The binder covered a surface of loops, strands and short helical turns on a six-bladed beta-propeller from a Verrucomicrobiota bacterium, where exposed hydrophobic side chains lay among charged ones. All structures and binding outcomes here were predicted computationally, and none was measured in an assay.

Target sequence: MRQRAPRLGNERKRPGQFDLPHSIAIDGDQVYVGDRENARIQIFGLNGGYLDEWKLGNPYGLFITRDHFIYMSDAIAGRILKINRDGKIVGVLEGPAPDKGRHFDPHSLAVDKDNSIFTAEVLPWRAQKFRLR

Starting antibody Fv: VH: DVQLQESGPSLVKPSQTLSLTCSVTGDSITSDYWSWIRKFPGNRLEYMGYVDYGGSAYYNPSLKSRISITRDTSKNQYYLDLNSVTTEDTATYYCANRNLNYWGQGTLVTVSA VL: DIVLTQSPATLSVTPGNSVSLSCRASQSVFQLLHWYQQKSHESPRLLIKFIDSRESGIPSRFSGSGSGTDFTLSINSVETEDFGMYFCQQDLRRLLTFGGGTKLEIK

Predicted structure:
């Protein structure tokens, strides 16, 4: 049975609605969806039920490590956030000082088992590797 | 290394359009997001918006009906147009990158009859 | 909009003494809070980003602290070159907002 949750207003901004979603990641029985143009991460159960949202910037890419940290890239702000399961920001990576004519523009990311961060960037047309300290 | 310089009229009449240019040197305008900020008499700062790498703009909702931010990559310049100004738009206008690491010198624009 | 309230509006200090400037956010901005200095007839200059990270070239007498909604800029042993306006700024949202500023002036 389908529940009707949205109310009148901006139709794409209500809980459970999206404006140009670009990323998804799963941790256990929770689904994290980057709702980029609404500047939020939305969280759902595996059955698609809305659970929560985090307004922490514009999610371009999402990656969840085995120790349950959510990494979110935000190309507008030029940074990557490390977020815990309570929705708290526990780390910020602003990238290296840019080479001439290039700025940090992380559109997608992956994190390896040693917590090295790999990014793909659109504006400077490059991929980078970072290690958190 | 990156330098920004505002230019445009220092006096604008009410109901006219305030038009400013930011000239960027030391880097390509396509390498960053570029903003306009203004400082009112009394020292209040207001973020006005930015233009992104694709030429799309974001605007402060309080200004959305009358602001336009555009760019010309061949001149390495970006622009502010603020329509239908009133004396309340009197401020010092700054160009800056989106993350506010680089600022122009600022230009005072007075709106009066 | 995220509102940043700075206090006091004006702070008078004798050079050599230490001061603290307050910034309070209307909602949590986590660590996405930055501090700027603006001297007369100059553009704002970034001092500290992410609460407590000093920018290159900023003297160690400047430090930041706080979390969530309550933030402090501290200046140990104020020097004559430190007088001017100080602003906090959040960038949790795309709409960047600034505090109303604190004027640091000679006593």
């Amino acid at each position: 049975m389908r529940q009707r949750a949205p109310r009148l207003g901006n139709e794409r901004k209500r809980p459970g609605q999206f404006d140009l979603p670009h990323s998804i990641a799963i941790d256990g029985d929770q689904v994290y969806v980057g709702d980029r143009e609404n500047a939020r991460i939305q969280i759902f159960g595996l059955n698609g039920g809305y659970l929560d949202e985090w307004k922490l910037g514009n999610p371009y890419g999402l990656f969840i490590t085995r120790d349950h940290f959510i990494y979110m890239s935000d190309a507008i702000a030029g940074r990557i956030l490390k977020i815990n399961r309570d929705g708290k920001i526990v780390g910020v990576l602003e990238g290296p000082a840019p080479d001439k004519g290039r700025h940090f523009d992380p559109h997608s990311l992956a994190v390896d088992k040693d917590n090295s961060i790999f990014t793909a960037e659109v504006l400077p047309w490059r991929a980078q590797k970072f290690r958190l300290r | 290394d990156v330098q920004l310089q505002e230019s445009g009229p220092s006096l604008v009449k009410p109901s006219q359009t305030l038009s400013l240019t930011c000239s960027v040197t030391g880097d390509s305008i396509t390498s960053d997001y570029w903003s306009w900020i203004r400082k009112f008499p009394g020292n209040r700062l207001e973020y006005m918006g930015y233009v992104d790498y694709g030429g799309s703009a974001y605007y402060n909702p309080s200004l959305k009906s009358r602001i336009s931010i555009t760019r010309d990559t061949s001149k390495n310049q970006y622009y502010l147009d603020l329509n239908s100004v009133t004396t309340e738009d009197t401020a010092t206008y700054y160009c800056a990158n989106r993350n506010l690491n680089y600022w122009g010198q600022g230009t005072l624009v007075t709106v009066s009859a | 909009d995220i509102v940043l309230t700075q206090s006091p509006a004006t702070l008078s200090v004798t050079p050599g003494n230490s001061v603290s400037l307050s910034c309070r956010a209307s909602q949590s901005v986590f660590q996405l809070l930055h501090w700027y200095q603006q001297k007369s007839h100059e553009s704002p200059r970034l001092l500290i980003k992410f609460i407590d990270s000093r920018e290159s070239g900023i003297p160690s007498r400047f430090s930041g602290s706080g979390s969530g909604t309550d933030f402090t800029l501290s200046i140990n042993s104020v020097e004559t070159e430190d007088f001017g306006m100080y602003f906090c700024q959040q960038d949790l949202r795309r709409l960047l907002t600034f505090g109303g500023g604190t004027k640091l002036e000679i006593k």

Binder residues are marked HC (heavy chain) or LC (light chain), and unmarked residues belong to the target. Numbering is sequential along each chain and follows no antibody scheme. Each candidate was built on and compared with the template, the best design up to that point.

At the start, the light chain lay across Leu56, Ile89 and Val92, with salt bridges from LC Asp91 to Arg79 and from LC Lys49 to Glu94. The heavy chain covered Ile76, Ala77, His103, Val122 and Leu123.

## Candidate 1: HC 31 and 98

The HC Ser31Tyr/Arg98Tyr variant showed essentially unchanged predicted binding. In CDR-H1, HC Ser31 had only grazed the target, whereas the tyrosine packed against Arg102 and made a backbone-to-backbone hydrogen bond with His103. In CDR-H3, HC Arg98 had rested on Ala77, and its replacement also reached Ile76 and His103. HC Asp27 gained a salt bridge to Arg102, and HC Tyr53 left Val122 and hydrogen-bonded to Asp105. The contacts did not explain why these gains brought no benefit, and the template was kept.

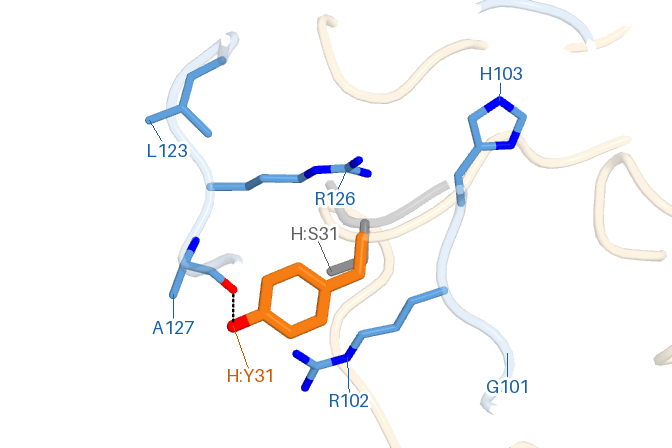
HC Ser31Tyr near Gly101, Arg102, His103 and Leu123, with the old side chain gray, the new one orange and target residues blue. The close-ups each come from a single predicted structure, whose polar contacts are dashed; the text counts only contacts that most of the models share.

## Candidate 2: HC 98

The predicted effect of HC Arg98Tyr alone was a large reduction in binding. The arginine had packed on Ala77, but the variant could not be placed reliably on the target. A rigid ring may have fitted less readily than a flexible, charged chain. Comparison with candidate 1 suggested that HC Ser31Tyr had compensated there. The substitution was dropped.

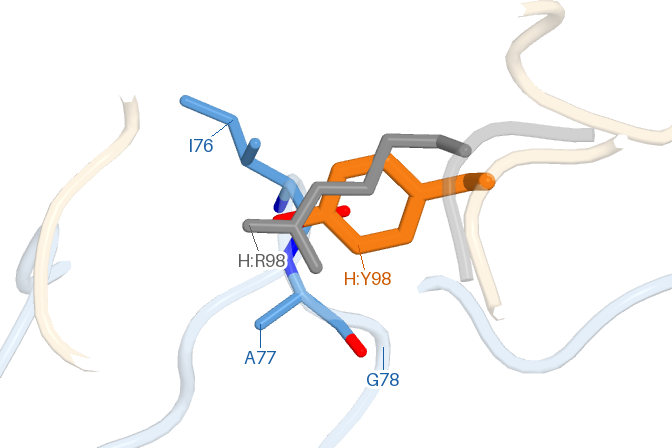
HC Arg98Tyr beside Ile76, Ala77 and Gly78, with the variant laid onto the template's pose.

## Candidate 3: LC 30

With LC Phe30Leu, the binder was expected to bind much less strongly. The CDR-L1 phenylalanine had lain against Leu56, Lys88 and Ile89, and with leucine no dependable binding arrangement emerged. Since both residues are hydrophobic, the site may have needed the flat face of a ring. The template stayed.

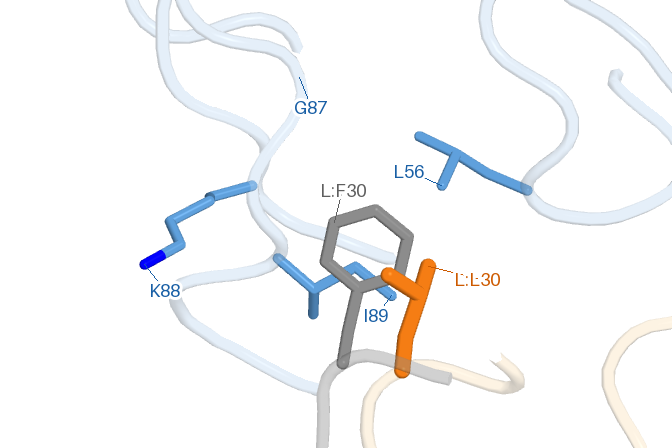
LC Phe30Leu with Leu56, Gly87, Lys88 and Ile89.

## Candidate 4: LC 30 and 32

The LC Phe30Leu/Leu32Ala variant showed sharply reduced predicted binding and was discarded. Besides losing the ring, it shortened LC Leu32, which had packed on Arg79 and Ile89. Its position on the target was uncertain. LC Phe30Leu had been damaging enough alone, so this showed only that the alanine did not rescue it.

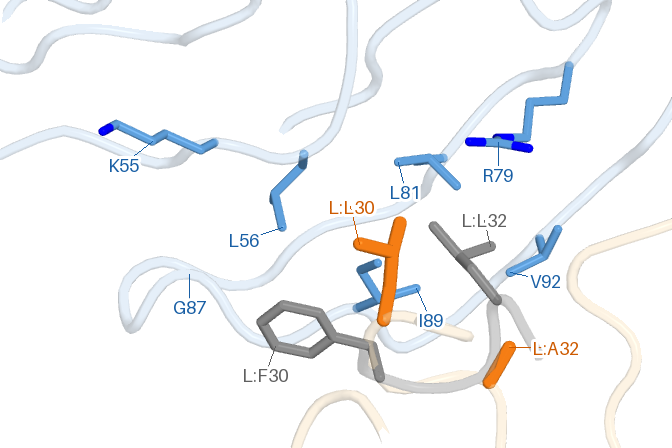
LC Phe30Leu/Leu32Ala among Leu56, Arg79, Leu81, Ile89 and Val92.

## Candidate 5: LC 50 and 91

The modelled effect of LC Phe50Val/Asp91Gln was a reduction in binding. LC Phe50 in CDR-L2 had covered Val92 and Glu94, while LC Asp91 in CDR-L3 had held Arg79 by a salt bridge and a backbone hydrogen bond. The variant bound in a different orientation. Its valine lay on Lys88 and Ile89, with a backbone hydrogen bond to Lys88, and the neutral glutamine merely brushed Arg79, Val92 and Glu94. Losing either the ring or the charge could have loosened the original arrangement. Neither substitution was kept.

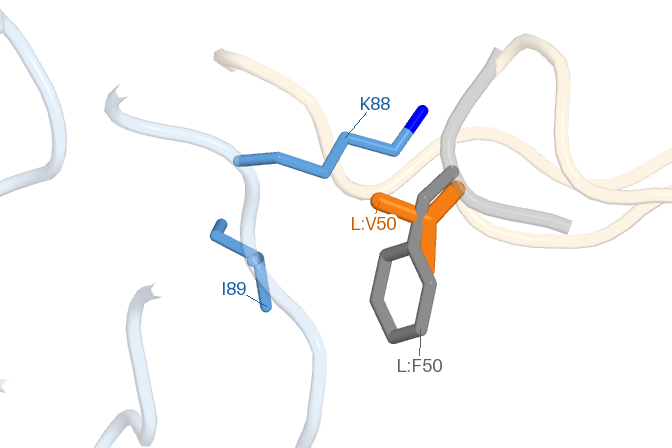
LC Phe50Val beside Lys88 and Ile89, with the template laid onto the new pose.

## Candidate 6: HC 53 and LC 32

Given HC Tyr53Ile and LC Leu32Tyr, the binder was predicted to bind far more weakly. HC Tyr53 in CDR-H2 had packed on Val122 and Leu123, and LC Leu32 on Arg79 and Ile89. No credible complex was obtained. Isoleucine may have lacked reach, or tyrosine may have crowded Arg79, but the two could not be separated. The template was unchanged.

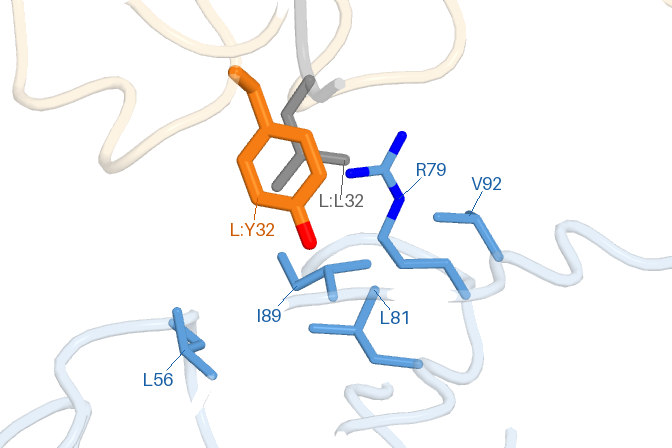
LC Leu32Tyr with Leu56, Arg79, Leu81, Ile89 and Val92.

## Candidate 7: HC 32 and 102

The HC Asp32Phe/Tyr102Leu variant showed improved predicted binding. HC Asp32 in CDR-H1 had hydrogen-bonded to His103 and packed against it, whereas the phenylalanine lay on Gly101 and Arg102. HC Tyr102 in CDR-H3 had made no lasting contact, and the leucine just reached Lys100 and Gly101. Nearby, HC Asp27 formed a salt bridge with Arg102, HC Ser31 packed on that arginine, and HC Tyr53 exchanged Val122 for His103.

An aromatic face can lie close against glycine and along an arginine side chain, which may have helped, although neither substitution was tested alone. This candidate became the template.

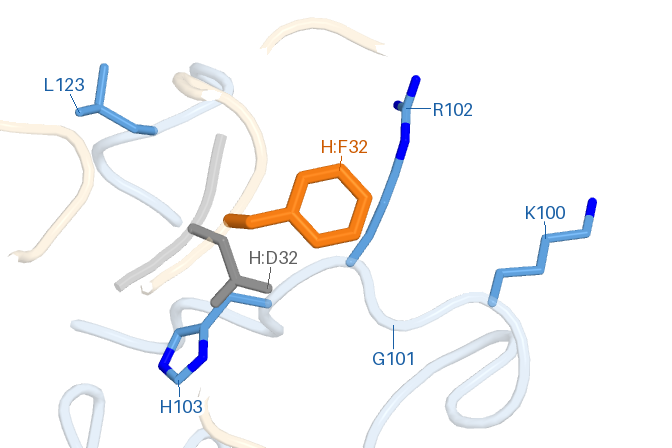
HC Asp32Phe with Lys100, Gly101, Arg102, His103 and Leu123.

## Candidate 8: LC 30 and 51

The computed effect of LC Phe30His/Ile51Thr was an improvement in binding. The histidine kept the phenylalanine's packing on Leu56 and Ile89 but gave up Lys88. LC 51, in CDR-L2, had no steady contact before or after, and HC Leu102 now packed on Gly101. Tolerance of histidine, where leucine had fared badly, supported a preference for a flat ring. The contacts did not clearly explain the gain or show which substitution supplied it. Both were carried forward.

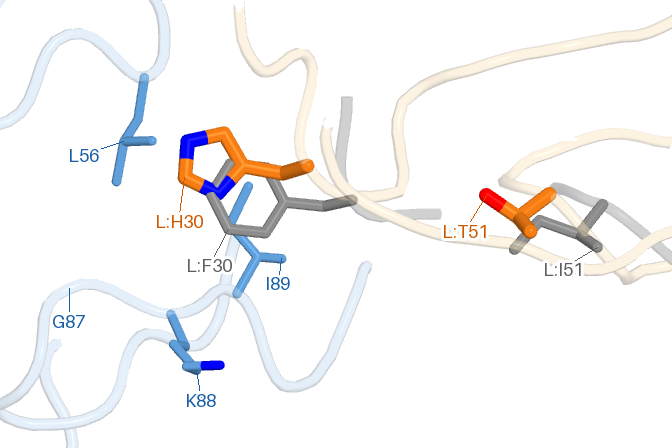
LC Phe30His/Ile51Thr, shown with Leu56, Gly87, Lys88 and Ile89.

## Candidate 9: HC 53

With HC Tyr53Lys, the binder was expected to bind more strongly. In the template, the tyrosine had hydrogen-bonded to the His103 backbone and packed on His103, Asp105, Leu123 and Pro124. Lysine kept that bond, added one to the Leu123 backbone, and confined its packing to His103 and Leu123. Its flexible chain probably let the amine reach backbone carbonyls, which was apparently worth more than the ring's broader coverage. This variant became the template.

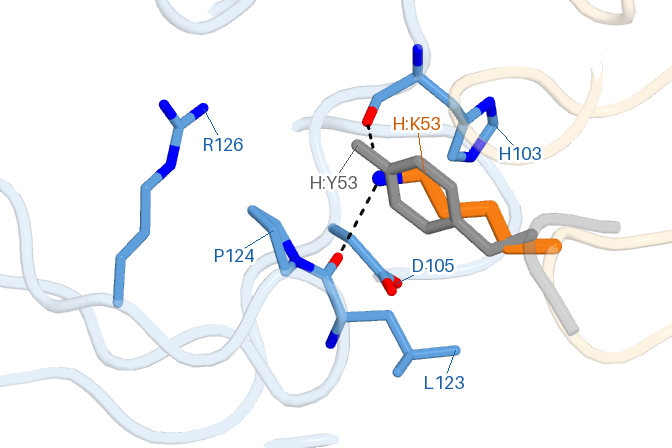
HC Tyr53Lys with His103, Asp105, Leu123 and Pro124.

## Candidate 10: HC 27 and 53

The HC Asp27Trp/Lys53Arg variant showed reduced predicted binding. The salt bridge from HC Asp27 to Arg102 was lost, and the tryptophan found no stable partner. The arginine kept the Leu123 backbone bond and packed on Leu123 and Pro124, but lost the lysine's hold on His103. HC Leu102 also left Gly101. Either substitution could have weakened the grip on this loop, and both were dropped.

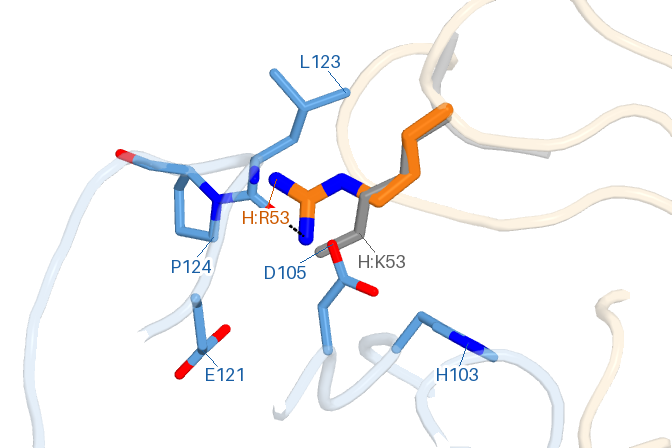
HC Lys53Arg with His103, Asp105, Leu123 and Pro124.

## Candidate 11: LC 32 and 91

The predicted effect of LC Leu32Met/Asp91Phe was a large reduction in binding, with no trustworthy structure for the complex. Both original residues had met Arg79, the leucine by packing and the aspartate through its charge and backbone. As in candidate 5, removing the arginine's acidic partner was a plausible cause, though the methionine may have contributed. The template was retained.

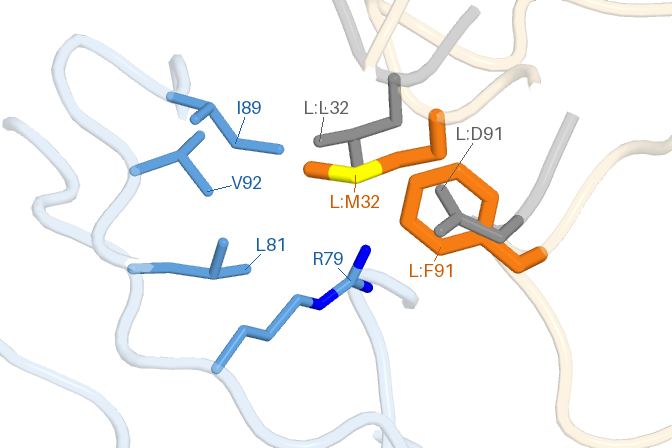
LC Leu32Met/Asp91Phe with Arg79, Leu81, Ile89 and Val92.

## Candidate 12: HC 31 and 32

Carrying HC Ser31Asn/Phe32Glu, the binder was predicted to bind much less strongly. HC Ser31 had packed on Arg102 and bonded backbone to backbone with His103, while HC Phe32 had covered Gly101 and Arg102. The variant's placement was unresolved. An acid near Arg102 apparently could not replace the ring, although the asparagine might have shared the blame. Neither was adopted.

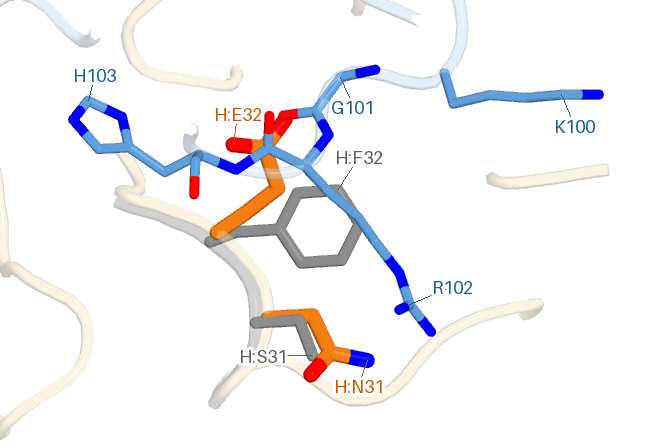
HC Ser31Asn/Phe32Glu near Gly101, Arg102 and His103, with the variant laid onto the template's pose.

## Candidate 13: HC 31

The HC Ser31Thr variant showed about the same predicted binding. Threonine reproduced the serine's packing on Arg102 and its main-chain hydrogen bond with His103. That bond needs no particular side chain, which may explain why an extra methyl group mattered little. The template kept its serine.

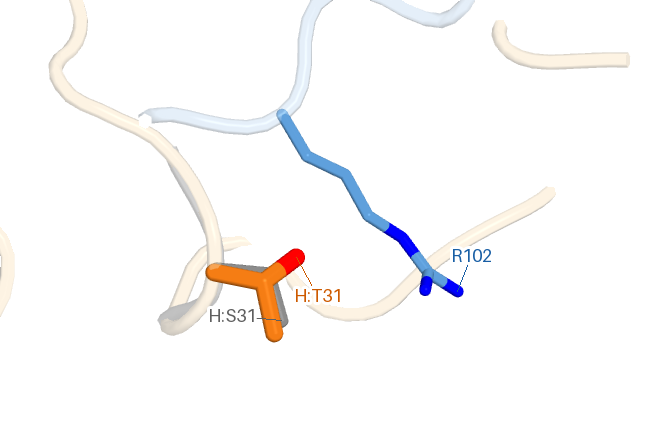
HC Ser31Thr beside Arg102.

## Candidate 14: HC 27 and 98

The modelled effect of HC Asp27Ser/Arg98Ile was a steep reduction in binding. The substitutions removed the acid paired with Arg102 and the long side chain that by then packed on His103. No convincing complex remained. Either loss could have been responsible, and the template stood.

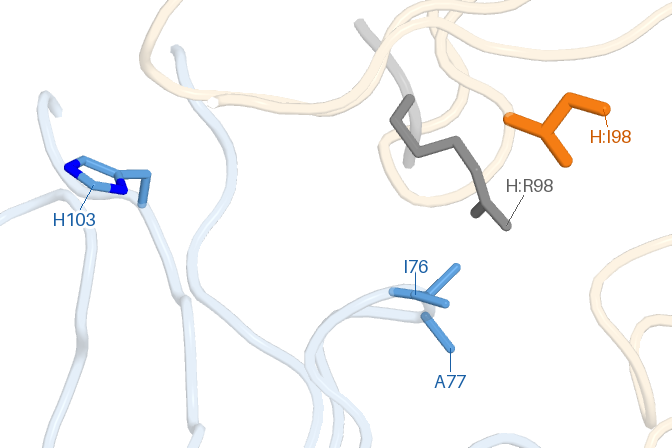
HC Arg98Ile with Ile76, Ala77 and His103.

## The final design and the target's preferences

Candidate 9 was the best overall, with a confidently modelled interface and far better predicted binding than the start. It carried HC Asp32Phe/Tyr53Lys/Tyr102Leu and LC Phe30His/Ile51Thr.

Final sequence: VH: DVQLQESGPSLVKPSQTLSLTCSVTGDSITSFYWSWIRKFPGNRLEYMGYVDKGGSAYYNPSLKSRISITRDTSKNQYYLDLNSVTTEDTATYYCANRNLNLWGQGTLVTVSA VL: DIVLTQSPATLSVTPGNSVSLSCRASQSVHQLLHWYQQKSHESPRLLIKFTDSRESGIPSRFSGSGSGTDFTLSINSVETEDFGMYFCQQDLRRLLTFGGGTKLEIK

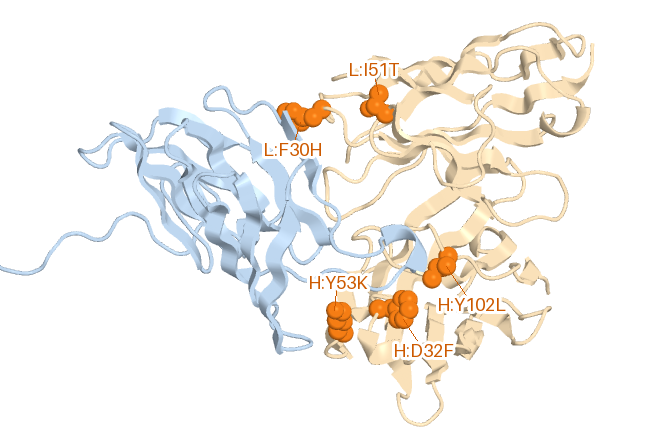
The whole final complex, with the target pale blue, the binder pale orange and side chains that differ from the start as orange spheres.

On the heavy chain, the predictions favored a close grip on Gly101, Arg102 and His103. The best arrangement had an acid at HC 27, an aromatic ring at HC 32, arginine at HC 98 and leucine at HC 102, with serine or threonine at HC 31. Lysine at HC 53, bonding to the His103 and Leu123 backbones, was the only improvement isolated against its template.

On the light chain, they favored a flat ring at LC 30 against Leu56 and Ile89, leucine at LC 32, aspartate at LC 91 facing Arg79, and phenylalanine at LC 50 over Val92 and Glu94. The LC Lys49 salt bridge to Glu94 and the packing of HC Tyr33, HC Tyr50 and LC Arg94 on Ile76 persisted, but their importance was untested.

The clearest substitutions to avoid were LC Phe30Leu and HC Arg98Tyr on its own. The predictions also went against removing the acids facing Arg79 and Arg102, changing LC Leu32, or replacing the rings at HC 32 and LC 50, although that evidence came only from paired substitutions.